A nanobody against an echinozoan LAMTOR4

A leucine on one strand of the target lay amid a cluster of side chains from the starting nanobody. The target was late endosomal/lysosomal adaptor and MAPK and MTOR activator 4 from Echinozoa, possibly a single domain of it. All structures and binding effects here were computed, not measured, and may be mistaken.

Target: MSVPPHNLENVPDQLGYLVLNQEGAVLSSAGDLENDERTARILLNMVRLACKVRISEDKLDFFKRLSVIFDSFLYVATISNHRIYISKRKLMPKDPVQA

Starting nanobody: QVQLQESGGGLVQPGGSLRLSCAASGSILDILNMGWYRQTPGNQRELVATISFVPSIDYADSLKGRFTISRENAENTVYLQMNSLKPEDTAIYYCKYVISGYDDSTEKYWGQGTQVTVSS

Folding the sequences together gives this model.
């Protein structure tokens, strides 16, 4: 069992995850992302593009978290321990009264 | 407690080549982004090239084709290969690392700089 240090243990409503190495190889997958190589490649490409974003005043600034949000789920990507961690999470609308 | 050490600078004739190195030492978790900058007297440091964790590489437009950035993962080292050097490339070259800290923080470090002089 490969347990990431922080993010995957503390993710409520997780539907699946990926762990990729620096070269983009899938080291571990689970749930909705288990053995889904097409989705893993797409998500990796999104992370790689995000690493080229130089919008901040410090051009080497680096994101802490990349989130892609859909109506009922989201992806969160982080980098830690020489790996790329991607979590797919259920997006639960809280009480409609807030809308 | 991360220290960056540049090396490889010096005097070279126009058209020549130099390879700069920047090695990181200390307590290093993840090196998220690395870059080379250069600075001439009276001017701000300008970005030359970057290489990220995944890796993604980018260059200043005017330097494409002459300079190549690369990294050695096992040695926490970034390189800048400089070919076809011109007098306008004369500058102090600095490396910069962005490193993950504990608790998802990020830390930024500069090297001390290495002089590159291109003179006939």
């Amino acid at each position: 069992m490969s347990v990431p240090p922080h993010n995957l243990e503390n993710v409520p409503d997780q539907l699946g995850y990926l762990v990729l190495n620096q070269e983009g190889a899938v080291l571990s997958s689970a749930g909705d992302l288990e053995n889904d190589e097409r989705t893993a490649r797409i998500l990796l490409n999104m992370v790689r593009l995000a690493c080229k974003v130089r919008i901040s005043e410090d051009k080497l600034d680096f994101f802490k978290r990349l989130s892609v949000i859909f109506d009922s789920f989201l992806y969160v990507a982080t980098i830690s321990n020489h790996r790329i961690y991607i979590s797919k999470r259920k997006l639960m609308p809280k009480d409609p009264v807030q809308a | 407690q991360v220290q960056l050490q540049e090396s490889g600078g010096g005097l070279v004739q126009p058209g020549g080549s130099l390879r700069l190195s920047c090695a990181a030492s200390g307590s290093i978790l993840d090196i998220l982004n690395m870059g080379w900058y250069r600075q001439t007297p009276g001017n701000q440091r300008e970005l030359v090239a970057t290489i990220s964790f995944v890796p993604s590489i980018d260059y200043a437009d005017s330097l494409k084709g002459r300079f190549t950035i690369s990294r050695e993962n096992a040695e926490n080292t970034v390189y800048l290969q400089m070919n076809s050097l011109k007098p306008e490339d004369t500058a102090i070259y600095y490396c910069k690392y962005v490193i993950s800290g504990y608790d998802d923080s990020t830390e930024k470090y500069w090297g001390q700089g290495t002089q590159v002089t291109v003179s006939s």

Numbering runs sequentially along each chain, not by an antibody scheme. That leucine was target Leu60, and the site also included strand residues Phe62, Ile79 and Ile84, a helix bearing Arg48 and Lys52, and nearby loops. All changes were in the binder, each variant being built on the baseline, the best design so far.

The first variant was D30E+D104F+K108W. Asp30 in CDR1 had hydrogen-bonded to the backbone of target Asn81 and His82; in CDR3, Asp104 had grazed target Lys64 and Lys108 had formed salt bridges with target Asp58 and Asp61. It scored far below the baseline. No reliable pose emerged, perhaps because polar anchors were disturbed.

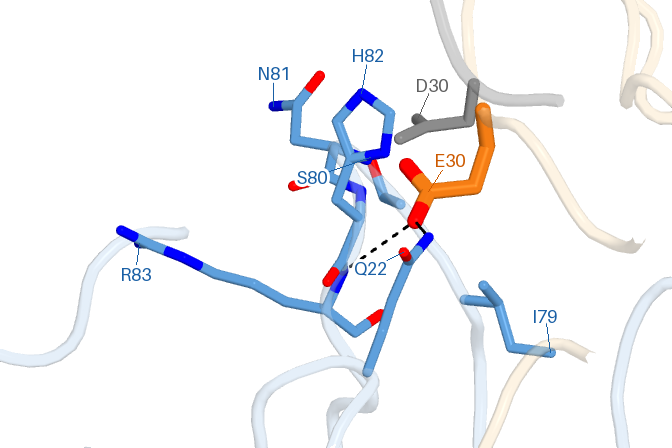
D30E beside target Asn81 and His82, with the old side chain gray, the new one orange and target residues blue. Dashes in these pictures mark polar contacts in a single prediction; the text follows the consensus of the predictions, so the two can differ.

V98I+T106I altered CDR3, where Val98 had touched target Leu60 and Thr106 had no lasting partner. The result was a predicted loss. Ile98 still met Leu60 and Ile106 reached target Lys64, so the contacts offered no explanation.

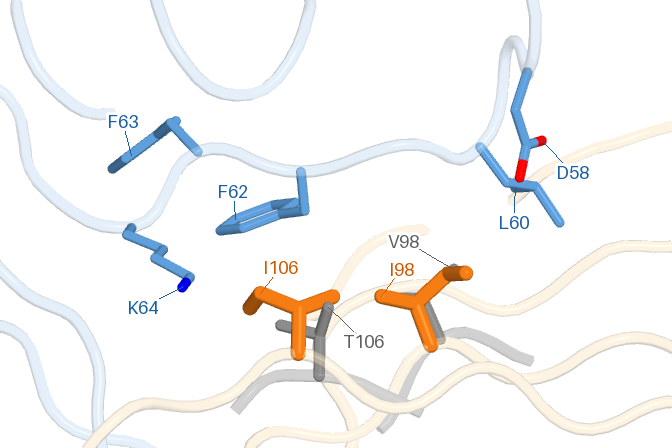
V98I+T106I near target Leu60 and Lys64.

In G35N+T50D, both old residues had faced target Leu60, Gly35 of CDR1 marginally and Thr50 of CDR2 directly. The pair was predicted to be strongly deleterious. The complex could not be placed confidently; polar groups may have been costly against a leucine.

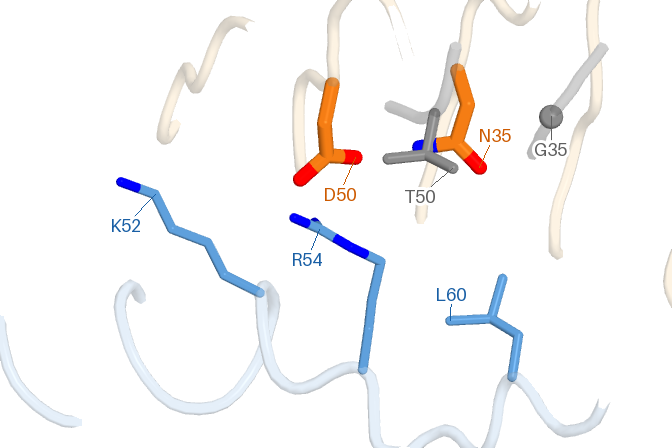
G35N+T50D near target Arg54 and Leu60.

Next came G35I+S52D+F53N. Gly35 and Ser52 had brushed target Leu60 and Cys51, while Phe53 of CDR2 had nestled among target Gln22, Ile79, His82, Arg83 and Ile84. A large predicted loss followed. There was no dependable pose, plausibly because asparagine could not replace the ring's nonpolar surface.

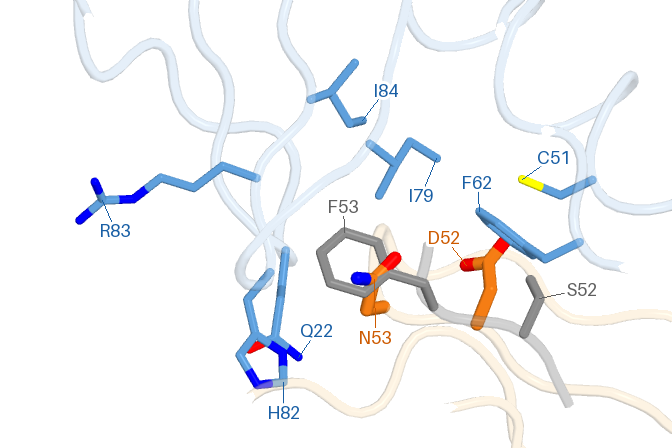
S52D+F53N near target Cys51, Ile79 and Ile84.

D30W+V54F+S56P replaced Asp30, which had bonded to the target's Asn81 loop, and CDR2's Val54 and Ser56, both hydrogen-bonded to target Arg48. It was predicted to diminish binding. The pose moved, Phe54 turned to target Gln22, Ile79 and Ile84, and Pro56 lost contact. The vanished hydrogen bonds at all three positions probably contributed.

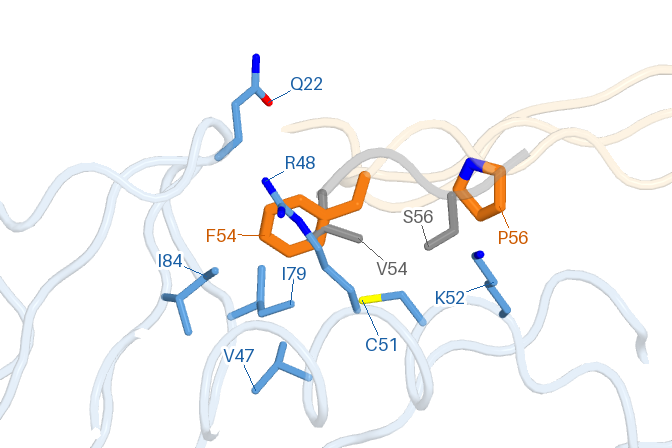
V54F+S56P near target Arg48, Lys52 and Ile84.

D30H+N33M changed CDR1 residues that had bonded to target backbone, Asp30 at Asn81 and His82, Asn33 at Leu60. This scored below the baseline. His30 kept only the His82 bond, Met33 touched target Phe62, and binder Tyr37 and Thr50 left Leu60, suggesting a looser fit.

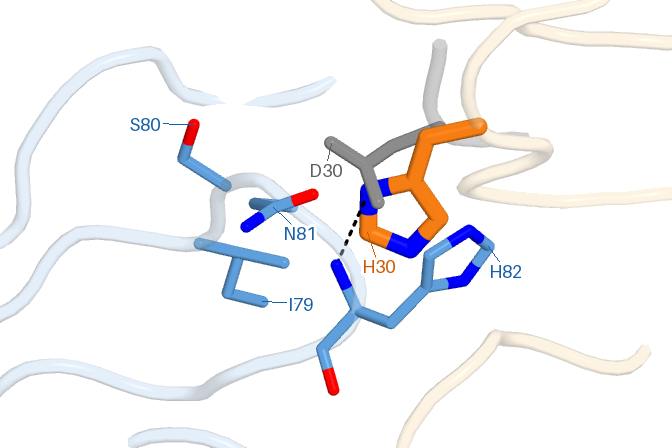
D30H beside target Ser80 and His82.

In L29R+M34S+T106I, the backbone of Leu29 in CDR1 had bonded to target His82, Met34 had grazed target Leu60, and Thr106 had been free. The combination was predicted to boost binding and became the baseline. Arg29 hydrogen-bonded to target Ser80 and lay against Asn81, while Ile106 met Lys64. Arginine's long polar side chain may have suited that edge, though no change was isolated, and T106I had also appeared in a predicted loss.

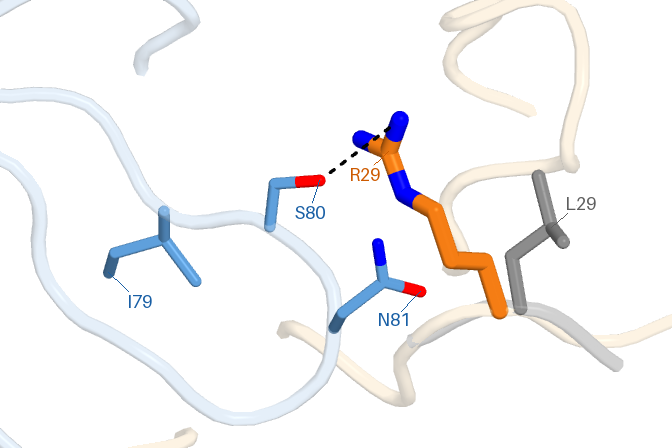
L29R beside target Ser80 and Asn81.

L32W+T50I followed. Leu32 of CDR1 had rested on target Phe62 and Ile79, and Thr50 by now hydrogen-bonded to target Arg54. The pair was predicted to be harmful. Trp32 lost Ile79, possibly through bulk, and Ile50 touched Arg54 but had no hydroxyl to bond with it.

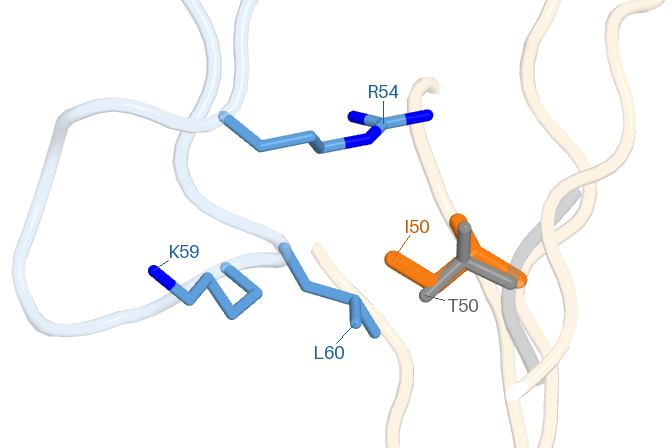
T50I among target Arg54, Lys59 and Leu60.

L32M+G35F replaced Leu32, on target Phe62 and Ile79, and Gly35, at the fringe of target Leu60. It was predicted to be neutral, and the baseline stayed. Flexible, nonpolar Met32 kept both partners and Phe35 reached target Arg54. Binder Asn33 traded Leu60 for target Cys51, so gains and losses may have cancelled.

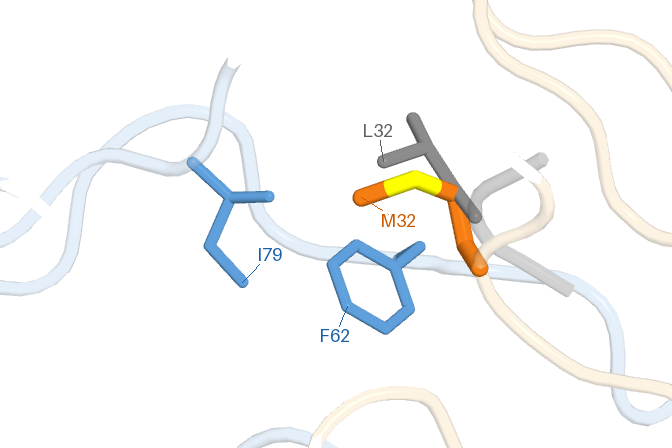
L32M against target Phe62 and Ile79.

L32Y+Y102R+K108P changed Leu32 again, along with Tyr102 of CDR3, which had skimmed target Asn81, and Lys108, paired with target Asp58 and Asp61. The prediction was a loss. Tyr32 kept leucine's partners and bonded to the Ile79 backbone, but Arg102 and Pro108 held nothing. Lost salt bridges, including that of binder Asp58 with target Arg54, were a possible cause.

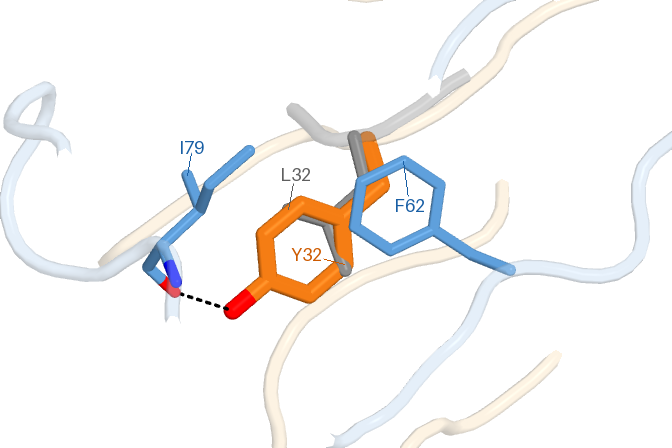
L32Y against target Phe62 and Ile79.

T50Y+F53R replaced Thr50, bonded to target Arg54, and Phe53, seated by target Ile79 and Ile84. It scored far below the baseline. No credible pose was found; a charge probably suited that largely nonpolar pocket poorly.

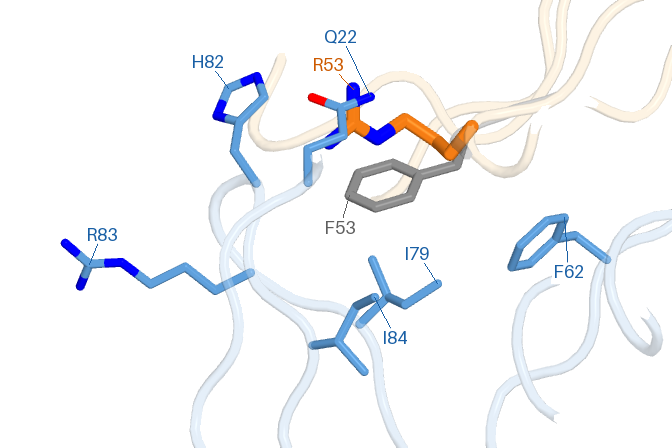
F53R, laid onto the baseline's pose, near target Ile79, Arg83 and Ile84.

In L32G+T50N+I106M, Leu32 had covered target Phe62 and Ile79, Thr50 had met Arg54 and Leu60, and Ile106 had touched Lys64. The set was predicted to be very harmful. Asn50 preserved its contacts and Met106 added Phe62, but Gly32 scarcely reached the target, making the missing leucine side chain the likeliest cause.

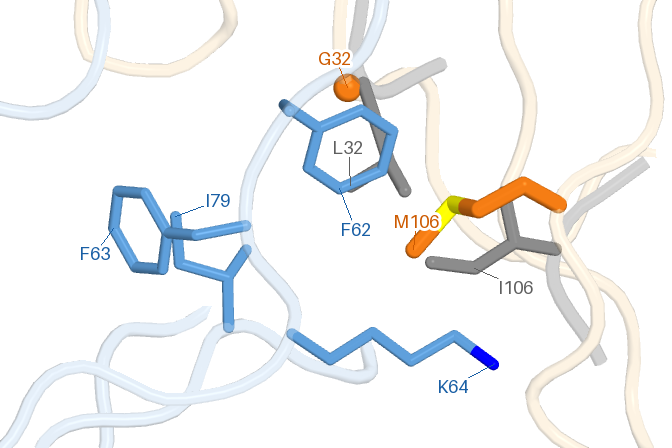
L32G+I106M near target Phe62, Lys64 and Ile79.

D30P+L32Y altered Asp30, bonded to target Asn81 and His82, and Leu32, on Phe62 and Ile79. This was predicted to be deleterious. Tyr32 again bonded to Ile79, but Pro30 made no hydrogen bonds and binder Arg29 slipped, which probably weakened the hold on that loop.

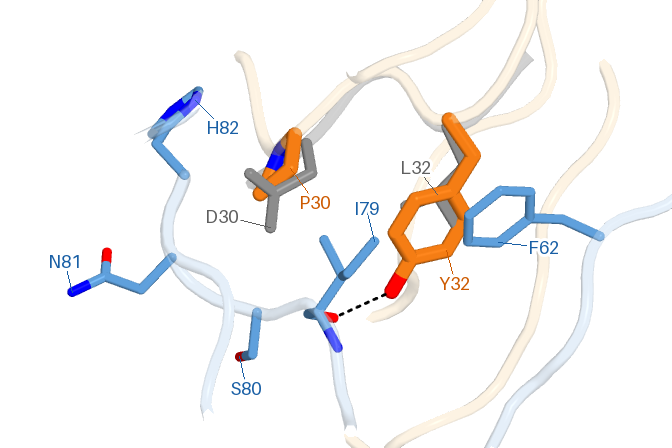
D30P+L32Y near target Phe62, Ile79, Asn81 and His82.

R29I+L32R+F53M replaced Arg29, bonded to target Ser80, and Leu32 and Phe53, which both touched target Ile79. It was predicted to diminish binding sharply. Ile29 lost contact, Arg32 put a charge beside target Phe62, and Met53 missed target Gln22 and Ile84; any of these could have mattered.

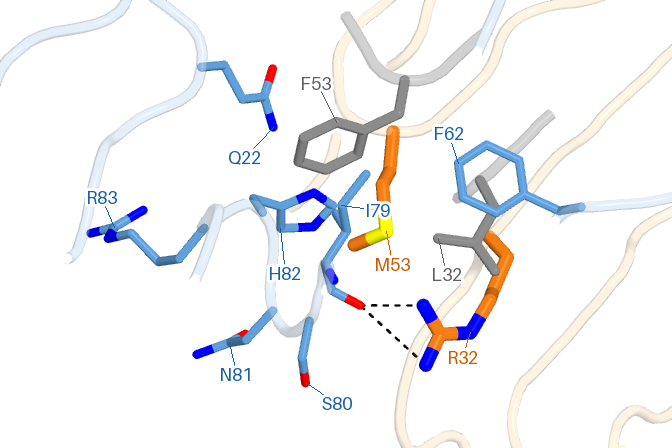
L32R+F53M near target Phe62, Ile79 and His82.

In N33E+S56D, Asn33 had engaged target Leu60 and Phe62, and Ser56 had leaned on target Lys52. The variant was a predicted gain and became the baseline. In a shifted pose, Asp56 formed a salt bridge with target Arg48, while Glu33 only brushed Cys51 and Arg54. Negative charge probably complemented this basic surface, though neither change was tried alone.

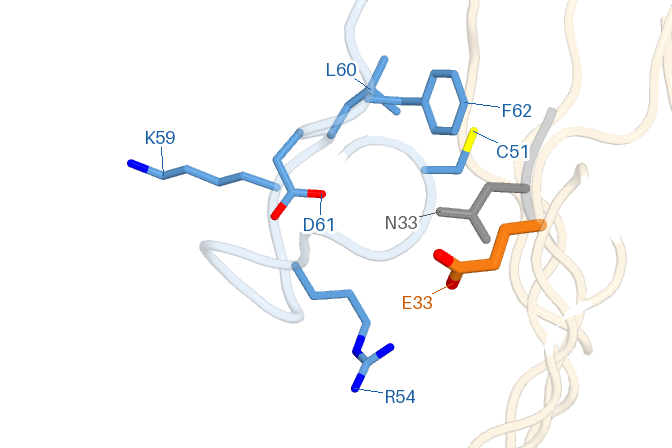
N33E near target Cys51 and Arg54.

L32K+E33Y+S52G changed Leu32, now on target Phe62 alone, and Glu33 and Ser52, both loosely near target Cys51. A large loss was predicted. The pose shifted, Lys32 and Tyr33 bonded to target backbone, and Gly52 touched nothing. Binder Arg29 and Val54 lost partners, and a charge against Phe62 may also have hurt.

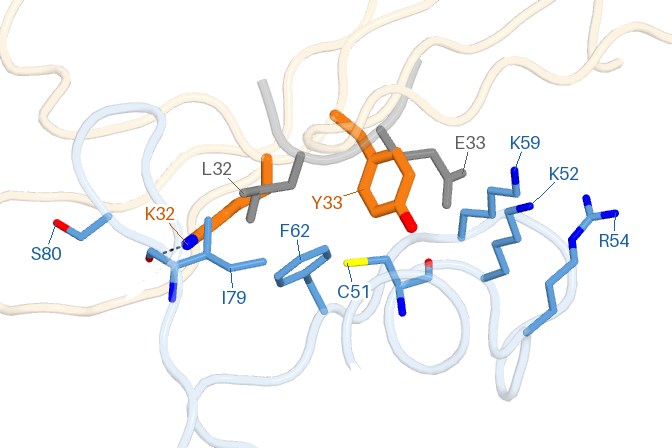
L32K+E33Y near target Cys51, Phe62 and Ile79.

The best design carried L29R+N33E+M34S+S56D+T106I. It scored far above the start, with a modelled interface of moderate confidence.

Final nanobody: QVQLQESGGGLVQPGGSLRLSCAASGSIRDILESGWYRQTPGNQRELVATISFVPDIDYADSLKGRFTISRENAENTVYLQMNSLKPEDTAIYYCKYVISGYDDSIEKYWGQGTQVTVSS

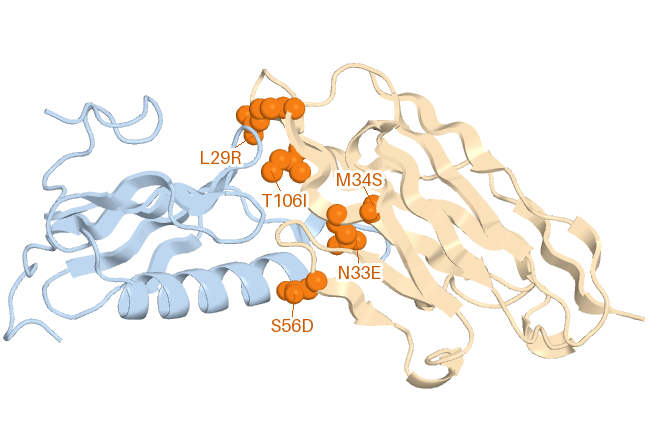
The final complex, target pale blue and binder pale orange, with side chains that differ from the start as orange spheres.

Because changes came in groups, the preferences at single positions remained inferences. The predictions favored an aromatic Phe53 against target Ile79, His82 and Ile84, and leucine or methionine at binder position 32 against target Phe62. Nonpolar Val54 met target Leu44 and Arg48, and Ile106 covered Leu60, Phe62 and Lys64. Around these, they favored Arg29 and a short, acidic Asp30 at target Ser80 to His82, binder Asp56 and Asp58 facing target Arg48 and Lys52, and Lys108 at the target's acidic Glu57 and Asp58 loop. They argued against glycine, aromatic or positively charged residues at position 32, and against replacing Asp30, Thr50, Phe53 or Lys108, since every variant that did so scored below its baseline.